The target is a glycosyl hydrolase family 30 beta sandwich domain-containing protein from Bosea.

Target sequence, possibly a single domain of the protein: MLTGNGYLNLRDGSRTEVAYQFAADYDDHRAGYLLFDTAAFDDSSFCHRLTLDCDDGTCVVVVVMNHSDKHLAVTGRVLAPPVEVA

Starting antibody Fv (each chain numbered sequentially, with H: for heavy, L: for light and no prefix for the target): VH: QVQLQESGAGLVKPSETLSLTCGVAGGSFSGRFTSWIRQPPGKGLEWIGEISFLDFAYYNPSLKSRVTISVDTSKSQFSLKLSSVTAADTAVYYCARVDDDDLDFDLFDYWGQGTLVTVSS VL: DIQMTQSPSILSASVGDRVTITCRASQSVYNFLAWYQQKPGKAPTLVIYDASKLQSGVPSRFSGTESGTEFTLTISSLQPDDFATYYCQQFLDDPVTFGQGTKLEIK

Predicted complex (target, then binder):
Amino acid sequence: MLTGNGYLNLRDGSRTEVAYQFAADYDDHRAGYLLFDTAAFDDSSFCHRLTLDCDDGTCVVVVVMNHSDKHLAVTGRVLAPPVEVA
Amino acid sequence: QVQLQESGAGLVKPSETLSLTCGVAGGSFSGRFTSWIRQPPGKGLEWIGEISFLDFAYYNPSLKSRVTISVDTSKSQFSLKLSSVTAADTAVYYCARVDDDDLDFDLFDYWGQGTLVTVSS
Amino acid sequence: DIQMTQSPSILSASVGDRVTITCRASQSVYNFLAWYQQKPGKAPTLVIYDASKLQSGVPSRFSGTESGTEFTLTISSLQPDDFATYYCQQFLDDPVTFGQGTKLEIK
């Protein structure tokens, strides 16, 4: 389980802090949950590809598969890290 | 195993609405990452839009003022409407989707056979 | 929008040739790149995904590579079944966009 915090960039142009929980053991693929108050946003904000900026510098492109008032269920792909692994 | 088939009127008058449906057979219908893609005769491919969870659709900005994509899960049908058509909308229209086992989005493993829609007076 | 530019538009070649088709993205798409083959009157079929991975059932003479924003499809020894039009596609961001196509013809 890969967990952490980051900022989700939504379709309405807003940006919100989220906690994420992703399954481990995938190369650049991710599947899991983004945890935040989703009820604060219209559902149309979640339609489309979204960008998650993780606090560790990782960027993930996600697509929402399902949601509740407190989470988005997502699949996604990690973009190549902006810096070579050191 | 998933089979897609487009259907609808092949001839549409200018200024009217193009309307197509895509039937899904041979697998579970989820609506997940199913897209409409078109190809004018002798030209390249253009993504029109797709549908995601809760029947929300998102569209190519070039077309979004004229396009509606919807799903009817009870009929396993995925639909396209394109309003105010002109000759520029003459194309083969495809529905396409990702394999149910894939986690990638908008990687099109399955395509329908395509249906030609001609916009003519 | 991310624009995909293919070259050449038309490629004439003979059976047995090694051919290379190039696709350039207007900005980074990482490995979110696919190649499709389309024969006349037929829908496209997926050949390469994630820039370099061979789709199941596709002959090993097909390969894909990436360097920055430039992607190549290579057929190491052209067969009669390979004469078709090839399209690249980025799937990083909306709208999904395709290259304009490369028609591979018999010389």
């Amino acid at each position: 389980m890969l967990t952490g915090n980051g900022y989700l960039n939504l379709r309405d142009g807003s940006r919100t802090e989220v906690a994420y929980q992703f399954a481990a053991d995938y190369d650049d693929h991710r599947a899991g949950y983004l945890l935040f108050d989703t009820a604060a946003f219209d559902d149309s904000s979640f339609c489309h590809r979204l960008t998650l900026d993780c606090d560790d510098g990782t960027c993930v492109v996600v697509v929402v598969m399902n949601h509740s008032d407190k989470h988005l269920a997502v699949t996604g792909r990690v973009l190549a890290p902006p810096v070579e692994v050191a | 195993q998933v089979q897609l088939q487009e259907s609808g009127a092949g001839l549409v008058k200018p200024s009217e609405t193009l309307s197509l449906t895509c039937g899904v057979a041979g697998g579970s219908f989820s609506g997940r990452f199913t897209s409409w893609i078109r190809q004018p005769p002798g030209k390249g491919l253009e993504w029109i839009g797709e549908i995601s969870f809760l029947d929300f659709a998102y569209y190519n900005p070039s077309l979004k003022s004229r396009v509606t994509i919807s799903v009817d899960t009870s009929k396993s049908q995925f639909s396209l409407k394109l309003s105010s058509v002109t000759a520029a909308d003459t194309a083969v229209y495809y529905c396409a989707r990702v394999d149910d086992d894939d986690l990638d989005f908008d990687l099109f493993d399955y395509w329908g056979q395509g249906t030609l829609v001609t916009v003519s007076s | 929008d991310i624009q995909m530019t293919q070259s050449p538009s038309i490629l004439s070649a003979s059976v047995g040739d090694r051919v290379t088709i190039t696709c350039r993205a207007s900005q980074s798409v990482y490995n979110f790149l696919a190649w499709y083959q389309q024969k006349p009157g037929k829908a496209p079929t997926l050949v390469i995904y994630d820039a370099s991975k061979l789709q199941s059932g596709v002959p090993s003479r097909f390969s894909g590579t990436e360097s920055g924003t430039e992607f190549t499809l290579t057929i190491s020894s052209l067969q009669p079944d390979d004469f078709a039009t090839y399209y690249c596609q980025q799937f990083l961001d909306d709208p999904v966009t395709f290259g304009q196509g490369t028609k591979l013809e018999i010389k």

All structures and binding outcomes here are computed predictions about the interface, and none has been checked by experiment.

The first candidate, H:D106G + L:D94N, leaves predicted affinity about where it was. Both aspartates start out in salt bridges with R49, on a target loop. The glycine only grazes that arginine, while the asparagine hydrogen-bonds to it but loses contact with the neighboring histidine, H48. These charges appear dispensable, but removing them gains nothing, so the starting design stays.

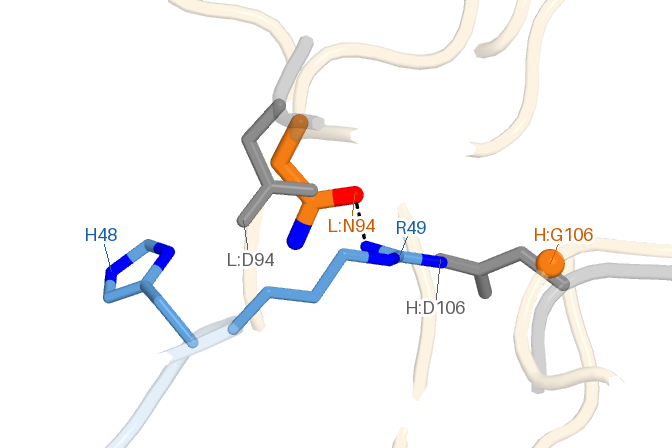
L:D94N and H:D106G beside target H48 and R49, with old side chains in gray, new ones in orange and target residues in blue. Throughout, dashed lines are the polar contacts of just the one model drawn; the description keeps to bonds found in a majority of the models.

H:R32L + H:F33M is predicted to be harmless, though no improvement. In CDR-H1, the arginine rests against target M65 and the phenylalanine against V63 and M65. The leucine finds no lasting contact, the methionine merely brushes V63, and H:Y58 comes away from C47. The contacts do not explain why this lost packing costs so little.

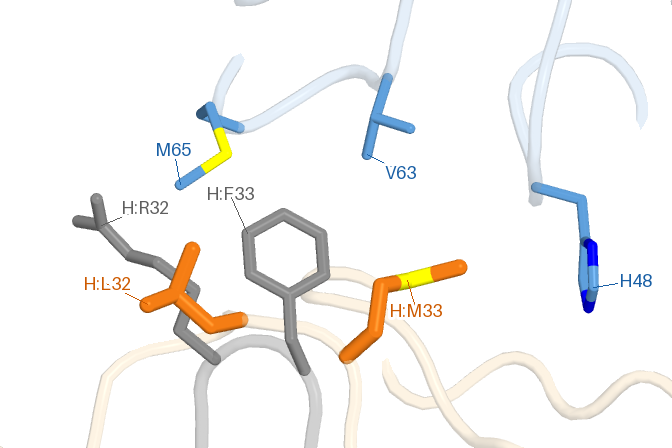
H:F33M and H:R32L with target H48, V63 and M65.

With H:F33Y + L:F32L, computed binding is essentially unchanged. The tyrosine stays on V63 and trades M65 packing for a hydrogen bond to the V64 backbone. In CDR-L1, the smaller leucine keeps R77 but lets go of target L79, which L:L92 picks up. The gains and losses may simply cancel, and neither substitution is kept.

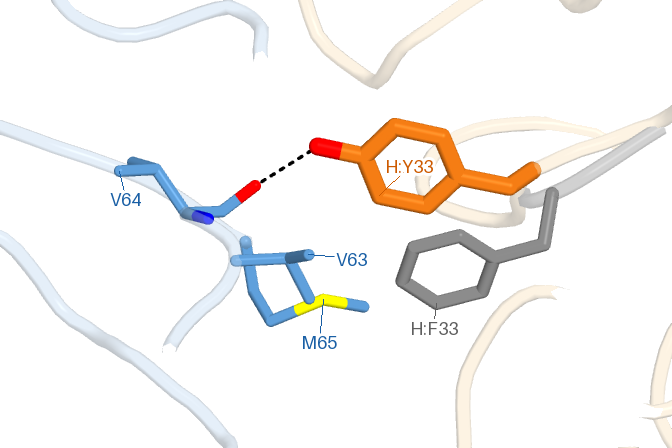
H:F33Y with target V63, V64 and M65.

Predicted affinity falls sharply for H:F53L + L:F32N. H:F53, in CDR-H2, normally lies against F46, V64, M65 and H67, a largely hydrophobic patch suited to a broad ring, while L:F32 covers R77 and L79. The altered antibody cannot be placed reliably, so its contacts are unknown. Lost aromatic packing is a plausible cause, but it cannot be assigned to one site.

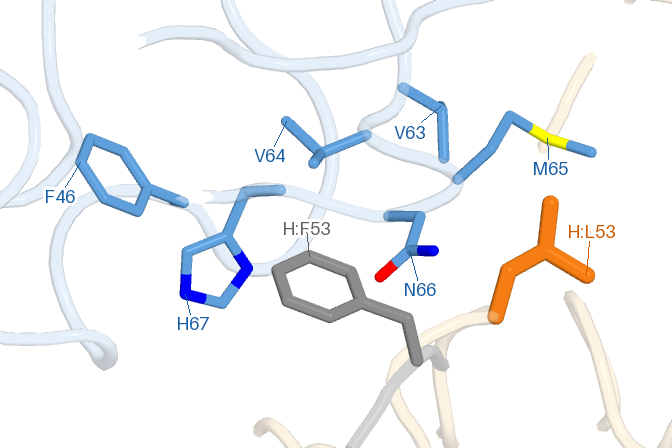
The site of H:F53L among target F46, V64, M65 and H67.

L:D50T + L:V96Y is computed to be strongly unfavorable. The threonine removes the charge that pairs with target R77, and the tyrosine puts a large ring where valine only just reached R49. No dependable bound structure emerges. A broken salt bridge, crowding around CDR-L3, or both could be responsible.

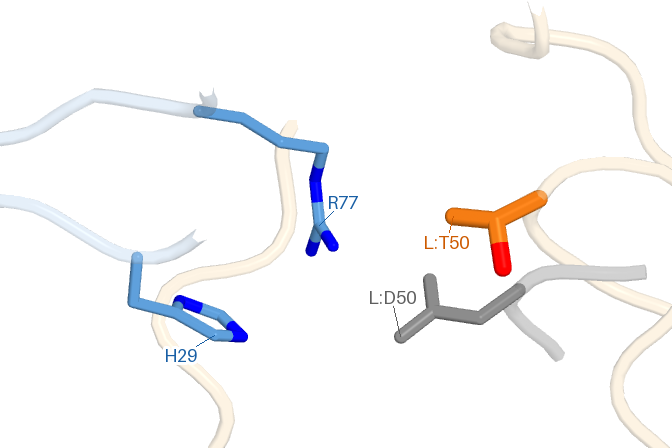
The site of L:D50T near target H29 and R77.

H:L54K + H:D104G is predicted to strengthen binding. Where the leucine leaned on H67, the lysine forms a salt bridge with D43 on a target helix. In CDR-H3, the aspartate's hydrogen bond to H29 and salt bridge to R77 give way to a glycine lightly touching R49 and V63, and L:N31 also loses its hydrogen bond to R77. The new charge pair may outweigh these losses, or glycine may let the loop settle more comfortably. Both substitutions are carried forward in what is now the best design so far.

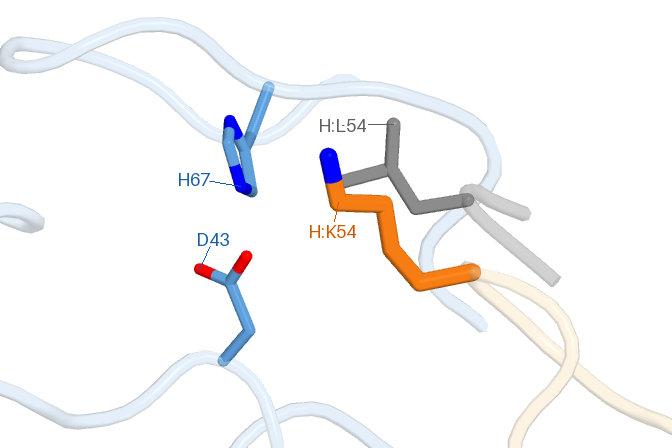
H:L54K with target D43 and H67.

On that background, H:L103S + H:D106Y makes no real difference to predicted affinity. The serine gives up the leucine's packing on M65 and its backbone hydrogen bond to T75, retaining only a slight touch there. The tyrosine replaces the R49 salt bridge with packing on R49 and a hydrogen bond to H48, and L:N31 regains its bond to R77. It looks like an even exchange and is not adopted.

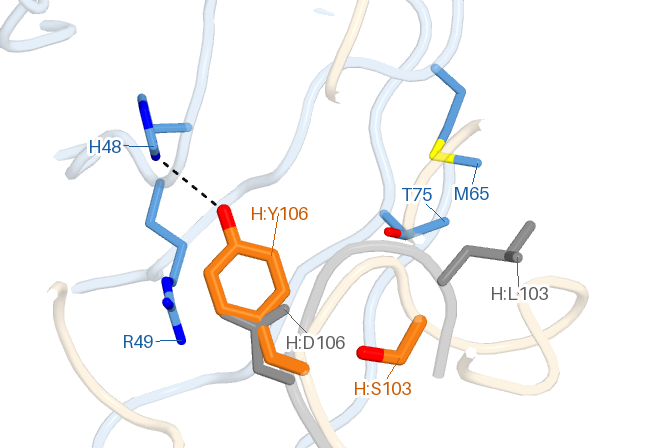
H:D106Y and H:L103S with target H48, R49, M65 and T75.

Computed binding goes down with H:F53L + L:F32Y. In the best design so far, H:F53 spans F46 and the strand from V64 to H67, whereas leucine scarcely reaches M65. The light-chain tyrosine preserves the packing on R77 and L79 and adds a hydrogen bond to the V78 backbone. The vacated heavy-chain patch is therefore the likelier cause, although neither substitution is tested alone.

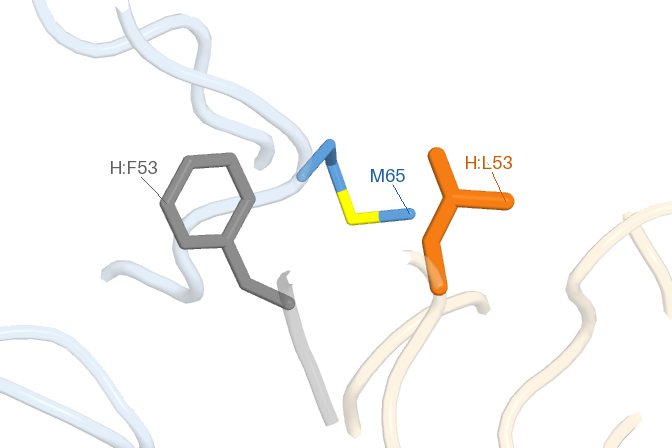
H:F53L near target M65, with the earlier binder overlaid on the new pose.

H:F56K + L:D50Y is predicted to weaken binding greatly. The ring that lies along helix residues D43, S44 and C47 becomes a flexible, charged chain, and L:D50 again loses the charge that complements R77. The modelled complex is too uncertain to show new contacts. A second poor result on replacing L:D50 suggests that its salt bridge matters, but the missing ring could matter as much.

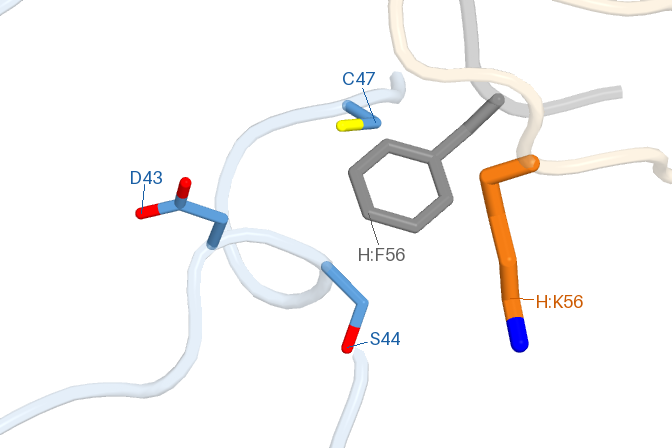
The site of H:F56K beside target D43, S44 and C47.

With H:Y58V + L:D94T, predicted affinity rises. Valine packs against H48 as the tyrosine did, while threonine gives up the R49 salt bridge and only skims R11, H48 and R49. The gains appear at neighboring residues: H:S52 hydrogen-bonds to the C47 backbone, H:F53 extends to D43, and L:D93 forms a salt bridge with R11. Perhaps less bulk or less charge lets the surrounding loops seat better. The pair becomes part of the best design so far.

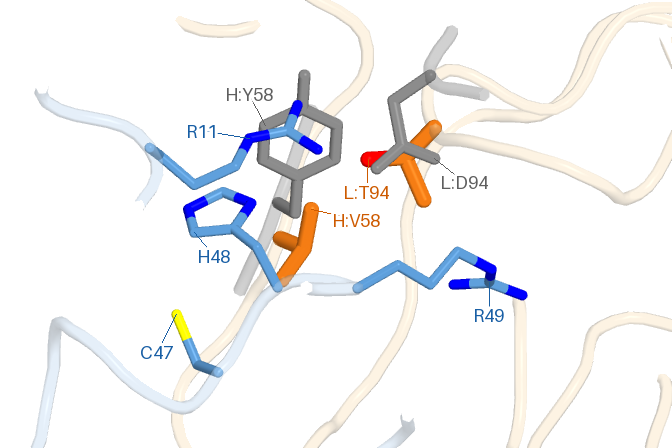
H:Y58V and L:D94T with target R11, C47, H48 and R49.

H:F56Y + H:D100F is computed to be neutral and is not retained. Tyrosine covers D43, S44 and C47 just as phenylalanine does, so this helix seems to accept either ring. Neither side chain at H:100 holds a steady contact with the target, and an added contact between H:F105 and G76 brings no evident benefit.

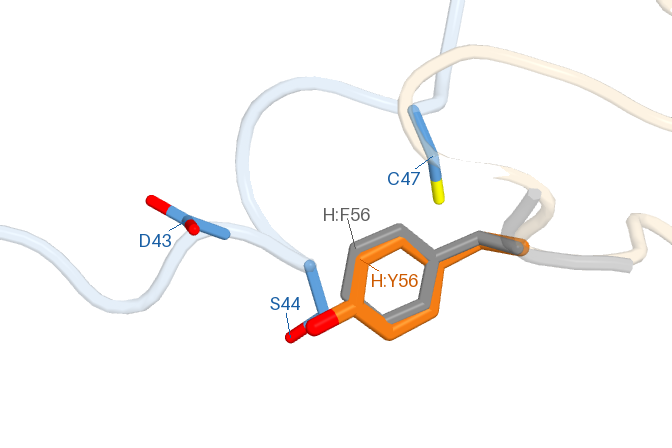
H:F56Y against target D43, S44 and C47.

For H:D100F + L:F91G, computed binding goes down steeply. This time H:F100 reaches V63, and the glycine makes a backbone hydrogen bond to R49, where the old ring only brushed R49 and R77. Elsewhere, the hydrogen bonds from H:S52 to C47 and from H:L103 to T75 disappear. Since H:D100F is tolerated in the previous candidate, suspicion falls on L:F91G. That ring may support the antibody's own loops in a way glycine cannot.

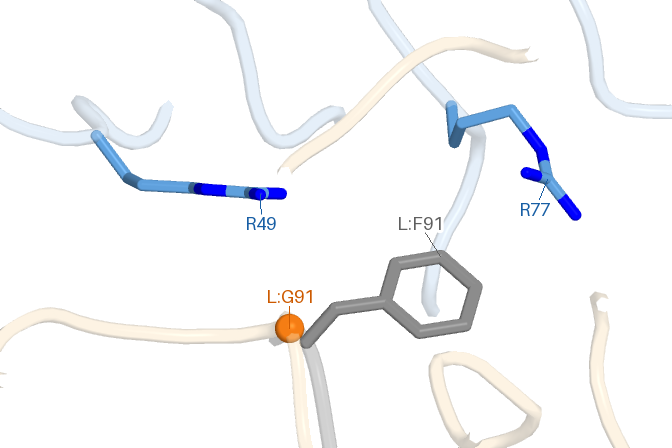
L:F91G with target R49 and R77.

Predicted affinity holds steady with H:F56Y + H:D106G, so the best design so far stands. The tyrosine again reproduces the helix contacts. The glycine forfeits the salt bridge to R49, while the backbone of L:F91 gains a hydrogen bond to that arginine. R49 seems able to find other partners when the acid at H:106 is absent.

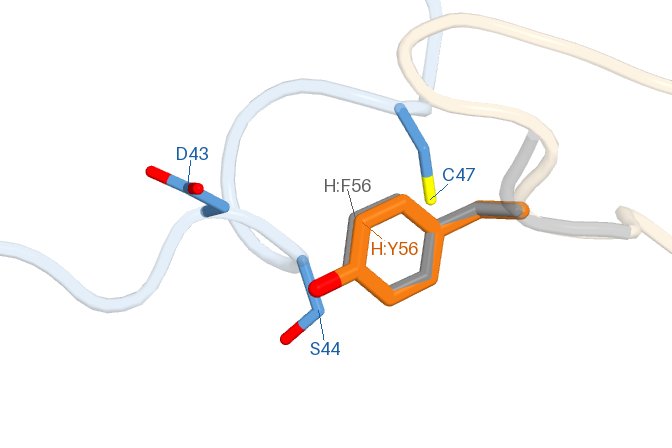
H:F56Y alongside target D43, S44 and C47.

H:F105Y + L:F32Y is predicted to be very harmful, although each ring gains only a hydroxyl. H:F105 sits against V61 and V63 as well as R49 and R77, and of these the tyrosine keeps only R77. The backbone hydrogen bond from L:L92 to R49 also goes, whereas L:Y32 still covers R77 and L79. A polar hydroxyl is probably hard to accommodate against the valines, though a cost from the light-chain substitution cannot be excluded.

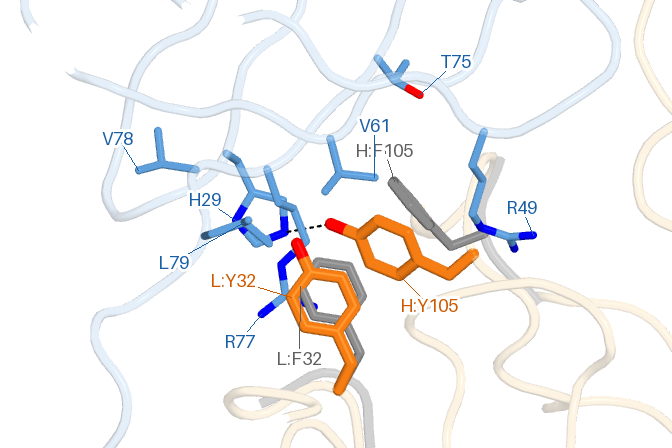
H:F105Y and L:F32Y with target residues including R49, V61, R77 and L79.

H:S52K + L:F32Q is computed to be highly unfavorable. The lysine still touches C47, but it loses the serine's hydrogen bond to that backbone and brings a positive charge close to R49. The glutamine keeps L79 and drops R77. Other contacts shift as well: H:D102 gains a salt bridge to R77, while H:F53 and H:K54 stop packing on D43. Charge repulsion and the loss of a nonpolar surface against R77 could both contribute.

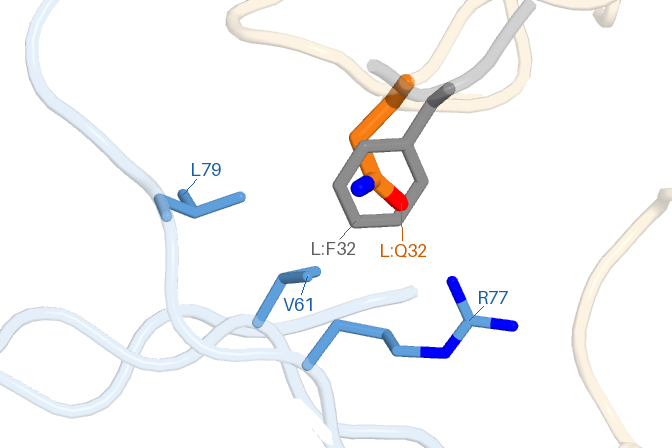
L:F32Q with target V61, R77 and L79.

With H:D102G + L:F91G, predicted affinity falls a long way. Both positions make only glancing target contacts before and after, so their own interactions explain little. However, H:R32, H:S52 and H:L103 lose their hydrogen bonds to M65, C47 and T75, respectively. The resemblance to the earlier L:F91G candidate supports a structural role for that ring, although another glycine in CDR-H3 might loosen the loop too.

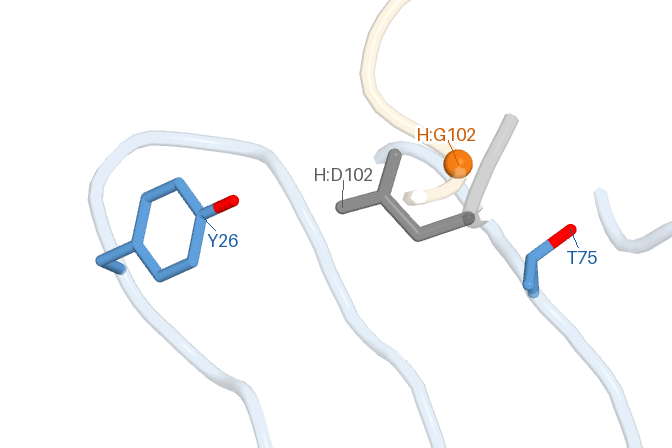
H:D102G near target Y26 and T75.

The best design overall is H:L54K + H:Y58V + H:D104G + L:D94T. Its predicted binding is far better than that of the starting antibody, and its interface is modelled with moderate confidence.

Final sequence: VH: QVQLQESGAGLVKPSETLSLTCGVAGGSFSGRFTSWIRQPPGKGLEWIGEISFKDFAVYNPSLKSRVTISVDTSKSQFSLKLSSVTAADTAVYYCARVDDDDLGFDLFDYWGQGTLVTVSS VL: DIQMTQSPSILSASVGDRVTITCRASQSVYNFLAWYQQKPGKAPTLVIYDASKLQSGVPSRFSGTESGTEFTLTISSLQPDDFATYYCQQFLDTPVTFGQGTKLEIK

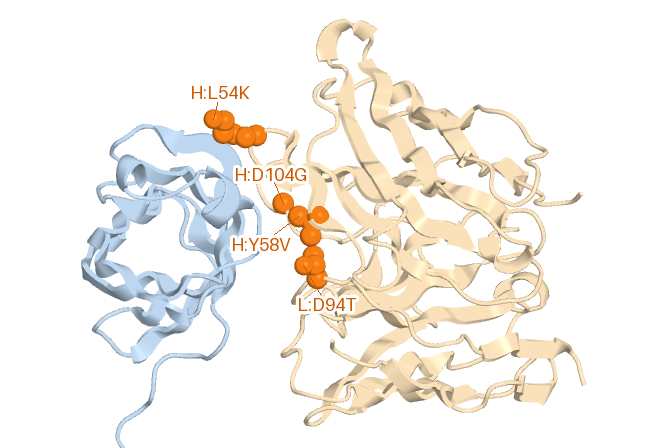
The whole final complex, with the target in pale blue, the binder in pale orange and side chains that differ from the start as orange spheres.

Against this target, the predictions favor aromatic packing surrounded by a few well-placed polar groups, with the caveat that every substitution is tested as part of a pair. The interface appears to rest on phenylalanine at H:53, across F46 and V64 to H67, and at H:105, against V61, V63, R49 and R77. H:56 suits either phenylalanine or tyrosine on the helix. L:32 suits a nonpolar side chain against R77, with phenylalanine retained and leucine tolerated. Phenylalanine at L:91 seems worth keeping despite its slight contact with the target.

Around these, the predictions favor lysine at H:54 facing D43, aspartate at L:50 facing R77 and at L:93 facing R11, and a small hydrogen-bonding serine at H:52. Glycine at H:104, valine at H:58 and threonine at L:94 belong to the favored combination, while the acids at H:106 and L:94 appear unnecessary for engaging R49. The predictions argue against shrinking H:F53, adding a hydroxyl to H:F105, putting an amide side chain at L:32, removing the charge at L:50, reducing L:F91 to glycine, or placing a positive charge beside R49.